# Designing a minibinder for a Streptomyces nucleic acid-binding protein

The target is a nucleic acid-binding protein from Streptomyces, or possibly one domain of it: MAATYDFPSDLLAGQEELRQVQAELSVLLKRLPWSVEPLDGFSDDTGWRLVERPASPGWTDDEQAEVEKLRRREHELVVFVSTHRYWGELTGVDRVQARARLKHAHGAAPSPGGTEPSS

The starting binder: NINFKKLLKEAKIFFKQVMKEKGYEISKKELKNAQDALVRIYKRKKLKKLSKENIFDLFYEALNQFPDLREYVSEDDFLDAFDEFYEQNLQ

This is the structural model for those sequences.
């Protein structure tokens, strides 16, 4: 039987919100230039692939603020999850396994659910 | 106390390592851009000391300047990788 973990509901909710914030960040970042600061474009041949970027105009102040808001929330949630008391109840392999299980869990507060397509 | 010149060398190693763990071989120019960003951020923050926390902030903020690279590694995975790297290389 595979090990099962009884995650506290607040930990599940925190992880789910973290996943949602990260998904929002991904969508937003894909619409923005590849660098926050203005930079010249480049073409970098590594021998086995070509890495190319056009000149980047950088981000506007409003774009930076929008991303920073989401990154601040992401950070708060990362701290909440990583320092949660629950991890102290586990040791060694169980803790590593449980952390991996949580990151891939499709959890919505208040219930732990089965796996859904993850973002 | 680690000096900043050595920190830049370690940052290069760390970025290369963490990106490769996520399946991306960071190019020389991308790495140079990240190191240049780290220098600019360091000068702007005017840090008195290069504590573990301050080094993390420098590395993380530098990567945040490049969303295409940042997308390969979540903050929580970056934190885990940094903690391991720091204990092995910067302590």
């Amino acid at each position: 039987m595979a090990a099962t973990y009884d995650f506290p509901s607040d930990l599940l909710a925190g992880q789910e919100e973290l996943r949602q914030v990260q998904a929002e960040l991904s969508v937003l970042l894909k619409r923005l230039p590849w660098s926050v600061e203005p930079l010249d474009g480049f073409s970098d041949d590594t021998g086995w692939r070509l890495v190319e970027r056009p000149a980047s105009p950088g981000w506007t102040d409003d774009e930076q603020a929008e991303v920073e808001k989401l990154r601040r929330r992401e950070h708060e949630l990362v701290v909440f999850v990583s320092t949660h008391r629950y991890w102290g109840e586990l040791t060694g392999v169980d803790r590593v396994q449980a952390r991996a299980r949580l990151k891939h869990a499709h959890g919505a507060a208040p219930s732990p659910g089965g796996t859904e397509p993850s973002s | 106390n680690i000096n900043f010149k050595k920190l830049l060398k370690e940052a290069k190693i760390f970025f290369k390592q963490v990106m490769k763990e996520k399946g991306y071989e960071i190019s020389k120019k991308e790495l140079k851009n990240a190191q240049d960003a780290l220098v600019r951020i360091y000068k702007r923050k005017k840090l008195k000391k290069l504590s573990k926390e301050n080094i993390f902030d420098l590395f993380y903020e530098a990567l945040n300047q490049f969303p295409d690279l940042r997308e390969y590694v979540s903050e929580d995975d970056f934190l885990d990788a940094f903690d391991e790297f720091y204990e092995q290389n910067l302590q």

All structures and binding outcomes here are predicted by computation, and none is measured in a laboratory.

## Around target V36 and V78

What happens if the binder takes N to S at position 33 and Q to Y at position 65? N33, in helix 2, only grazes target W34, L39 and F42. Q65, in helix 3, rests against target V36, and their backbones share a hydrogen bond.

Prediction: This design is a much poorer predicted binder, and the starting sequence remains the baseline. No reliable binding arrangement emerges, so the contacts cannot say which replacement is responsible.

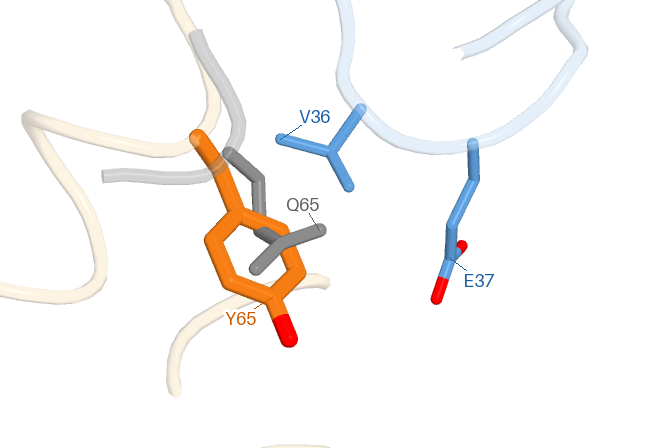
Q to Y at position 65 beside target V36 and E37, with the old side chain gray, the new one orange and target residues blue. Here and below, any dashes link polar atoms that lie close in one sampled model; the text goes by what most predictions agree on, which may be fewer bonds.

How about L to W at position 79, in helix 5, where the leucine just brushes target V78?

Prediction: Predicted affinity is about the same, and the baseline stays. The tryptophan finds no lasting partner on the target, which suggests that this position contributes little to the interface.

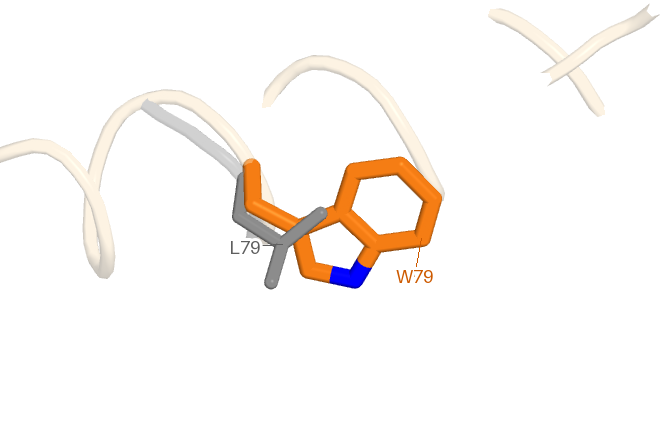
L to W at position 79, with the old binder overlaid on the new pose and no target residue near enough to draw.

What follows from E to P at position 25, N to P at position 64 and D to N at position 80? Binder E25 lies against target W48 and makes a backbone hydrogen bond with target R49. Binder N64 touches and hydrogen-bonds to target R71, while binder D80 has no steady contact.

Prediction: The combination is predicted to be severely damaging and is dropped. The binder cannot be placed with confidence. Proline restricts the backbone and lacks an amide hydrogen, so it may distort the loop at 25 or helix 3 at 64.

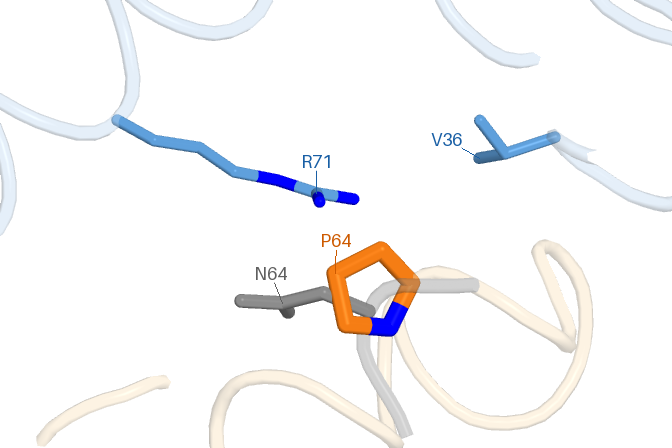
N to P at position 64, overlaid on the earlier pose, with target V36 and R71.

## The surface around target W34

What does the binder make of F to L at position 66 with L to S at position 79? Its loop residue F66 sits against target W34, S35 and L39, and its L79 skims target V78.

Prediction: The pair is predicted to be tolerated, with little change, and is not carried forward. Binder L66 keeps target W34 and S35 but loses L39, binder P67 gains target S35, and S79 has no steady contact. A smaller hydrophobic side chain apparently can suffice at 66.

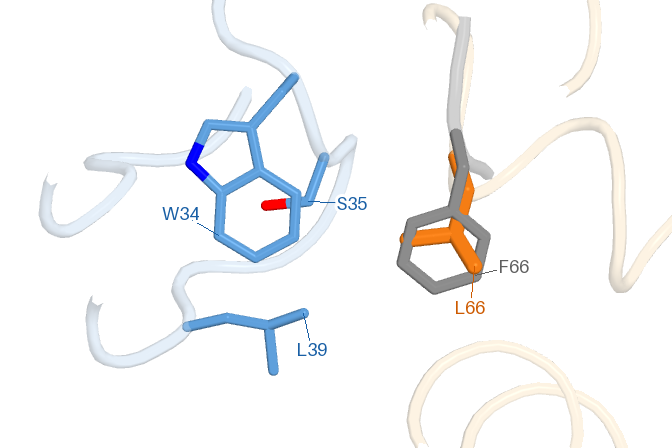
F to L at position 66 with target W34, S35 and L39.

Where do Q to H at position 65 and P to W at position 67 lead? Binder Q65 pairs with the backbone of target V36, and P67, at the start of helix 4, nestles among target L29, W34 and W59.

Prediction: The design comes out far behind in the prediction and is set aside. It has no dependable pose. Tryptophan may be too large for the space proline fills, though the histidine could also contribute.

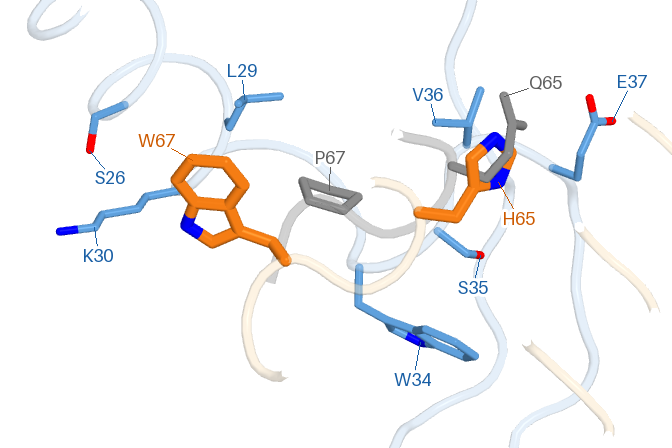
P to W at position 67 and Q to H at position 65, with target residues including L29, W34 and V36.

And if the replacements are I to V at position 26, S to M at position 27 and P to H at position 67? Binder I26 grazes target R49, binder S27 hydrogen-bonds to target D44 and touches V51, and binder P67 meets target L29, W34 and W59.

Prediction: Predicted affinity is much lower, so the baseline holds. Binder H67 hydrogen-bonds to the target backbone at L29, L32 and W34 but no longer reaches W59. Binder M27 spreads over target D44, T46, R49 and V51 without serine's hydrogen bond, and V26 has no steady partner. Binder Y24, E25 and D76 also lose interactions, so the new contacts may come at the cost of the wider fit.

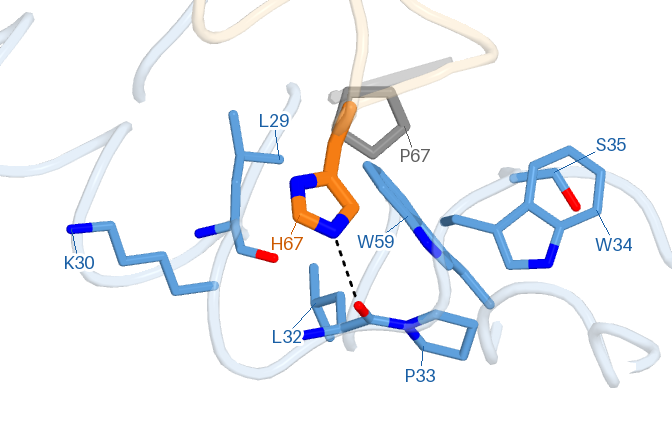
P to H at position 67, with target residues including L29, L32, W34 and W59.

What should we expect of Q to F at position 65 with D to S at position 77? Binder Q65 holds target V36, and binder D77 forms a salt bridge with target K103.

Prediction: This is a poorer predicted binder and is not kept. Binder F65 preserves the backbone bond and packing with target V36 and also touches E37, but S77 loses its hold on the target. The missing salt bridge is a plausible cause, though it is not tested alone.

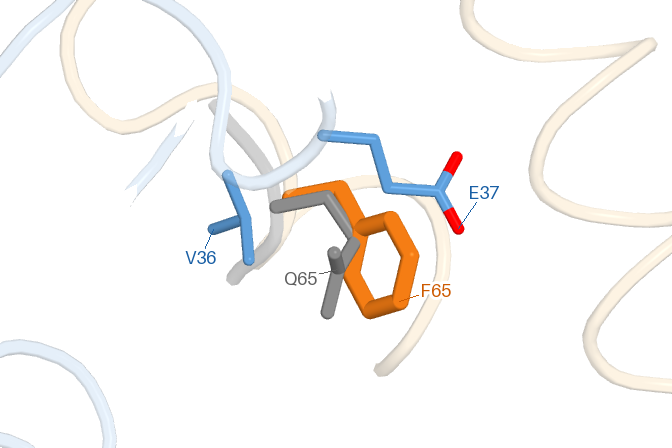
Q to F at position 65 with target V36 and E37.

## Target R53 and the flanking strands and helices

How does a design fare with E to D at position 25, E to A at position 30 and F to M at position 66? Binder E25 contacts target W48 and R49. Binder E30 lies against target F42 and V51 and pairs with R53, while binder F66 covers target W34, S35 and L39.

Prediction: The replacements are predicted to destabilize the complex greatly and are discarded. No trustworthy pose remains. Alanine cannot make glutamate's salt bridge, which may matter, but the other changes could too.

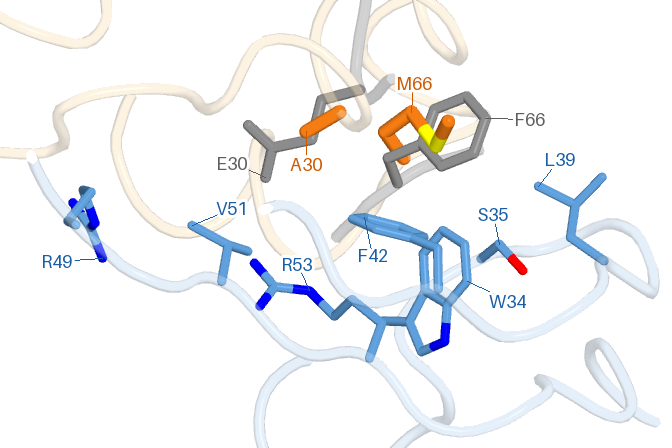
E to A at position 30 and F to M at position 66, with target residues including W34, F42, V51 and R53.

What about D to S at position 68 alone? This aspartate in the binder's helix 4 forms a salt bridge with target R53.

Prediction: The replacement is predicted to be advantageous, and this design becomes the baseline. Binder S68 settles against target W34. Binder Y24 gains a hydrogen bond to target R53, binder P67 touches target S35, and binder E75 adds a backbone hydrogen bond with target E74. A small neutral residue may fit beside the tryptophan well enough to outweigh the lost charge pair.

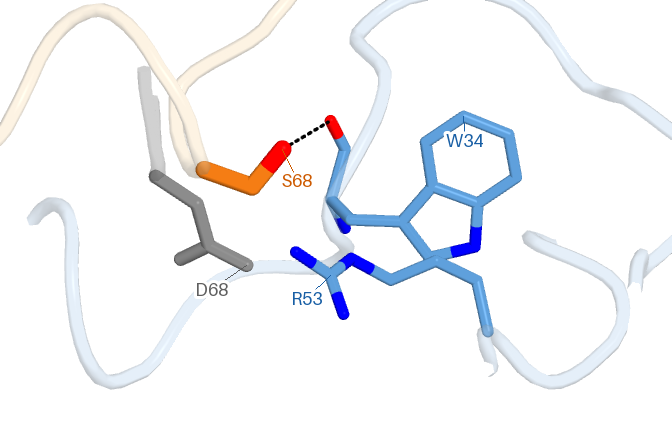
D to S at position 68 with target W34 and R53.

What is the effect of Y to Q at position 60 and F to V at position 66? Binder Y60, in helix 3, only skims target E74, and binder F66 rests on target W34, S35 and L39.

Prediction: The design falls far behind in the prediction, leaving the baseline unchanged. Its position on the target is uncertain. Valine may be too short to reach where phenylalanine and leucine do, or the tyrosine may support the binder's own fold.

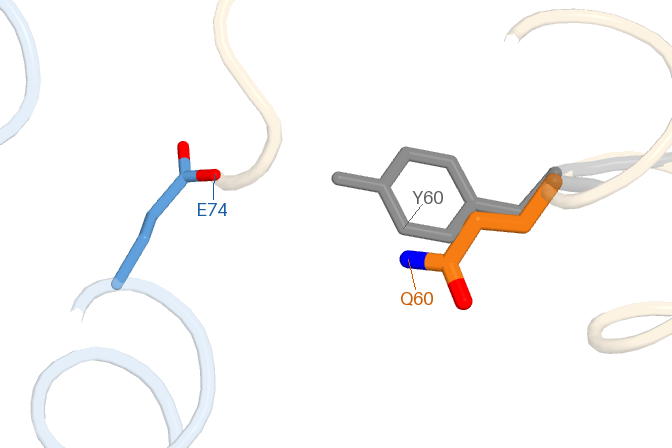
Y to Q at position 60, overlaid on the earlier pose, with target E74.

What comes of S to I at position 27, F to W at position 66 and E to I at position 75? Binder S27 hydrogen-bonds to target D44, and F66 occupies the patch at target W34. Binder E75 lies against target E74, H75 and V78, hydrogen-bonding to H75 despite the like charge nearby.

Prediction: Predicted affinity drops sharply, and none of these is kept. No convincing complex forms in the model. Lost side-chain hydrogen bonds and crowding by tryptophan are both possible causes.

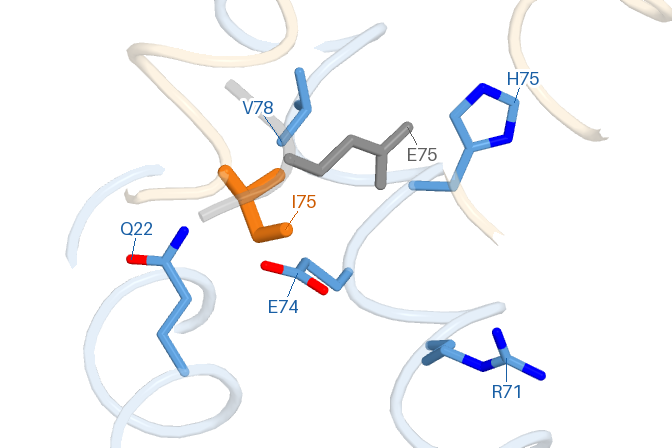
E to I at position 75 with target Q22, R71, E74, H75 and V78.

What if the binder carries K to M at position 29, E to R at position 30 and R to H at position 70? Its K29 touches target F42 and D44, with a backbone hydrogen bond to the latter. Its E30 pairs with target R53, and its R70 pairs with target E74 and touches target L29.

Prediction: This is a far poorer predicted binder, and the baseline stands. Binder M29 retains only target F42, binder R30 touches F42 but sits near the positive target R53, and binder H70 lies on target L25 and L29. Binder Y24 and E25 lose contacts too. Broken salt bridges and charge repulsion probably contribute.

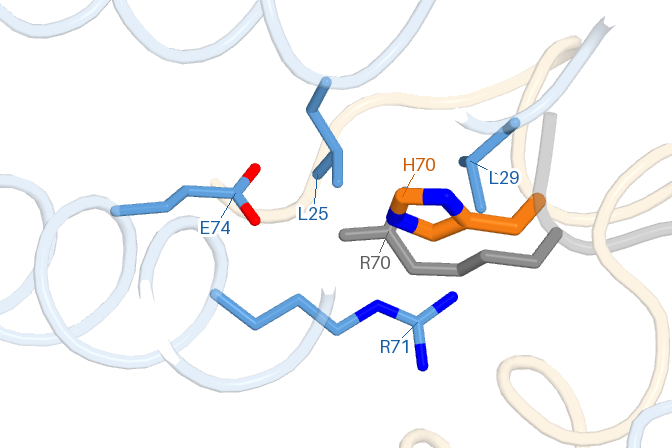
R to H at position 70 with target L25, L29, R71 and E74.

How do N to D at position 64, E to Q at position 71 and D to P at position 80 play out? In this baseline, binder N64 hydrogen-bonds to target R71, binder E71 touches target K30, and binder D80 forms salt bridges with target R99 and K103.

Prediction: The set is predicted to be damaging and is dropped. Binder D64 gains a salt bridge with target R71, but Q71 and P80 make no steady contact, and binder Y24 and P67 lose their links to target R53 and S35. The new charge pair may not repay those losses, and proline could disturb helix 5.

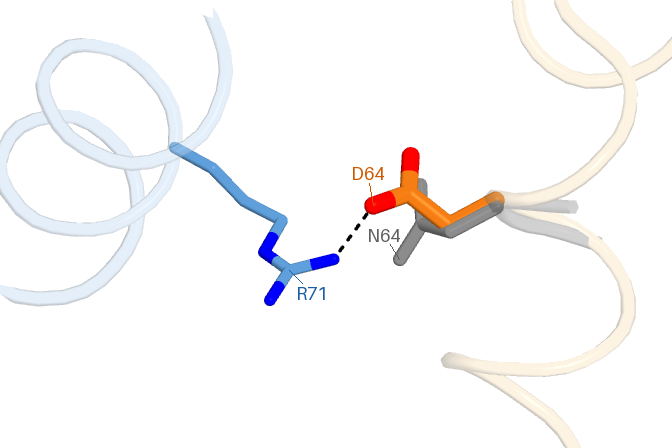
N to D at position 64 with target R71.

## Target F42, D44 and the rim of the interface

What results from K to Q at position 29 and D to K at position 36, both in helix 2? Binder K29 lies against target F42 and D44, while D36 has no steady partner on the target.

Prediction: The design comes out about level in the prediction and is not adopted. Binder Q29 reproduces lysine's packing and backbone hydrogen bond, so the positive charge seems dispensable. Binder K36 makes no lasting contact, and binder N64 loses its hydrogen bond to target R71.

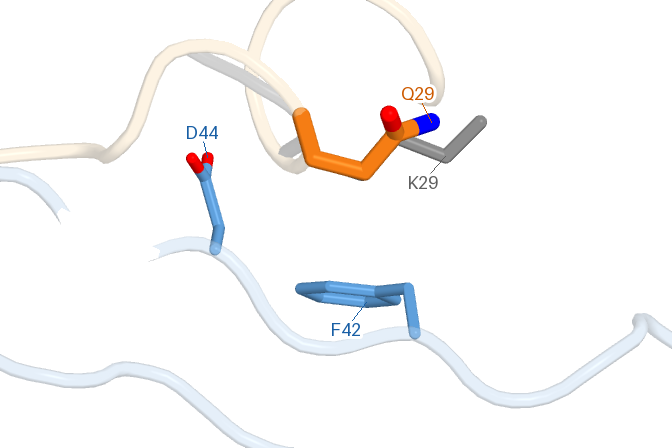
K to Q at position 29 with target F42 and D44.

What if K to Q at position 29 comes instead with D to F at position 57 and A to G at position 81? Binder K29 contacts target F42 and D44, but neither D57 in helix 3 nor A81 in helix 5 steadily touches the target.

Prediction: This is a better predicted binder, and all three replacements enter the baseline. Q29 keeps the same contacts, and F57 and G81 stay off the target. Binder E61 gains a salt bridge with target R71, while binder Y24 loses its bond to target R53. Since the previous design also has glutamine, the gain may arise indirectly from position 57 or 81.

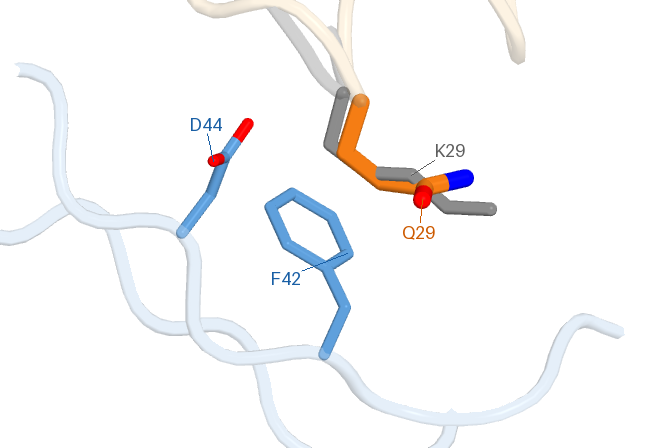
K to Q at position 29 beside target F42 and D44.

How does the complex respond to S to P at position 74 and Q to K at position 88? Binder S74, in the loop before helix 5, brushes target Q22, and binder Q88 has no steady contact.

Prediction: The pair is predicted to stabilize the complex and joins the baseline. Binder P74 only grazes target Q22 and E74, and K88 remains unengaged. Binder E71 now hydrogen-bonds to target S26 and rests against S26 and L29, while binder D76 loses its salt bridge with target K103. Proline may stiffen the loop and help seat the adjoining helices, though its effect is not isolated.

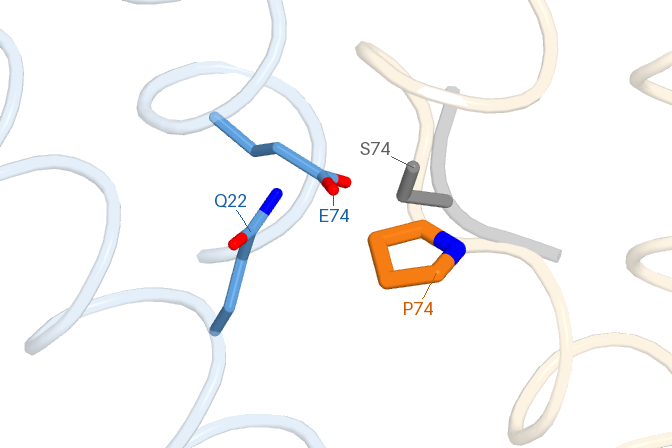
S to P at position 74 with target Q22 and E74.

What do Y to F at position 24 and Q to K at position 29 do? Binder Y24, in a loop, touches and hydrogen-bonds to target R49, and binder Q29 contacts target F42 and D44.

Prediction: Predicted affinity hardly moves, and the baseline is retained. Binder F24 still lies against target R49 without the hydrogen bond, suggesting that the hydroxyl adds little, and K29 matches glutamine's contacts. Binder P74 now rests on target Q22, while binder S27 loses its packing against target D44.

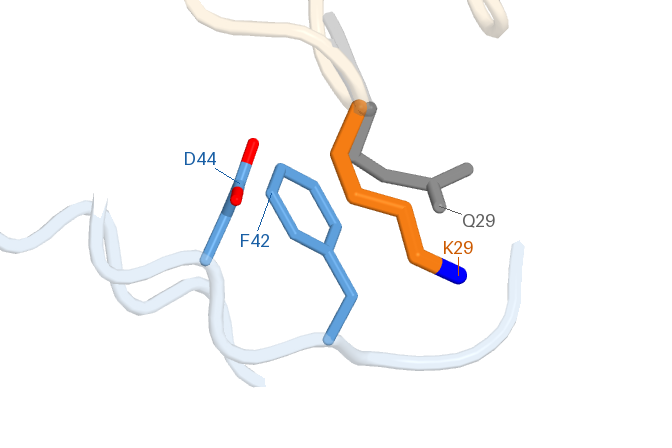
Q to K at position 29 with target F42 and D44.

## The whole interface

The best design overall is a far better predicted binder than the start, with a confidently modelled interface. It carries K to Q at position 29, D to F at position 57, D to S at position 68, S to P at position 74, A to G at position 81 and Q to K at position 88.

Its sequence: NINFKKLLKEAKIFFKQVMKEKGYEISKQELKNAQDALVRIYKRKKLKKLSKENIFFLFYEALNQFPSLREYVPEDDFLDGFDEFYEKNLQ

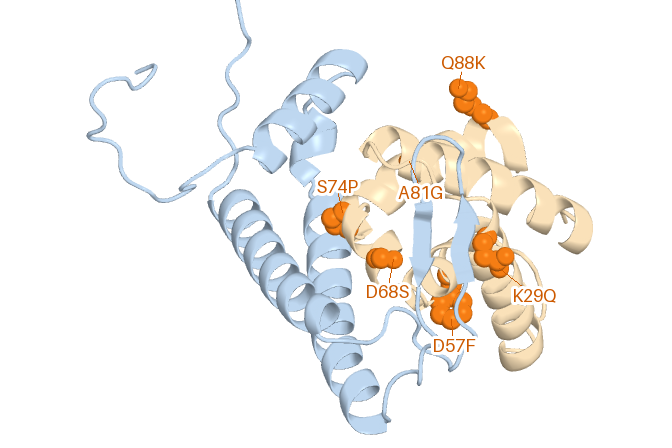
The final complex, with the target pale blue, the binder pale orange and side chains that differ from the start as orange spheres.

What does this target want from a binder? The predictions favor a compact hydrophobic fit around target W34, with phenylalanine or leucine at binder position 66, proline at 67, and serine over aspartate at 68. Beside these, binder Q65 pairs with the backbone of target V36. Along the target's strands, the predictions favor an aromatic ring at binder position 24, a small hydrogen-bonding residue at 27, lysine or glutamine at 29, and glutamates at 25 and 30, the latter facing target R53.

Against the target's helices, the favored pattern is polar and largely complementary in charge. Binder E61 and N64 meet target R71, binder R70 meets target E74, binder E71 and E75 hydrogen-bond to target S26 and H75 respectively, and binder D77 and D80 face the target's basic patch at R99 and K103.

The predictions disfavor designs with large rings at binder position 65 or 67, proline at 25, 64 or 80, or loss of the acid at 30, 75 or 77. These warnings come from combined replacements, so none convicts a single residue. Positions with little direct contact also deserve attention, since changes there accompany higher predicted affinity.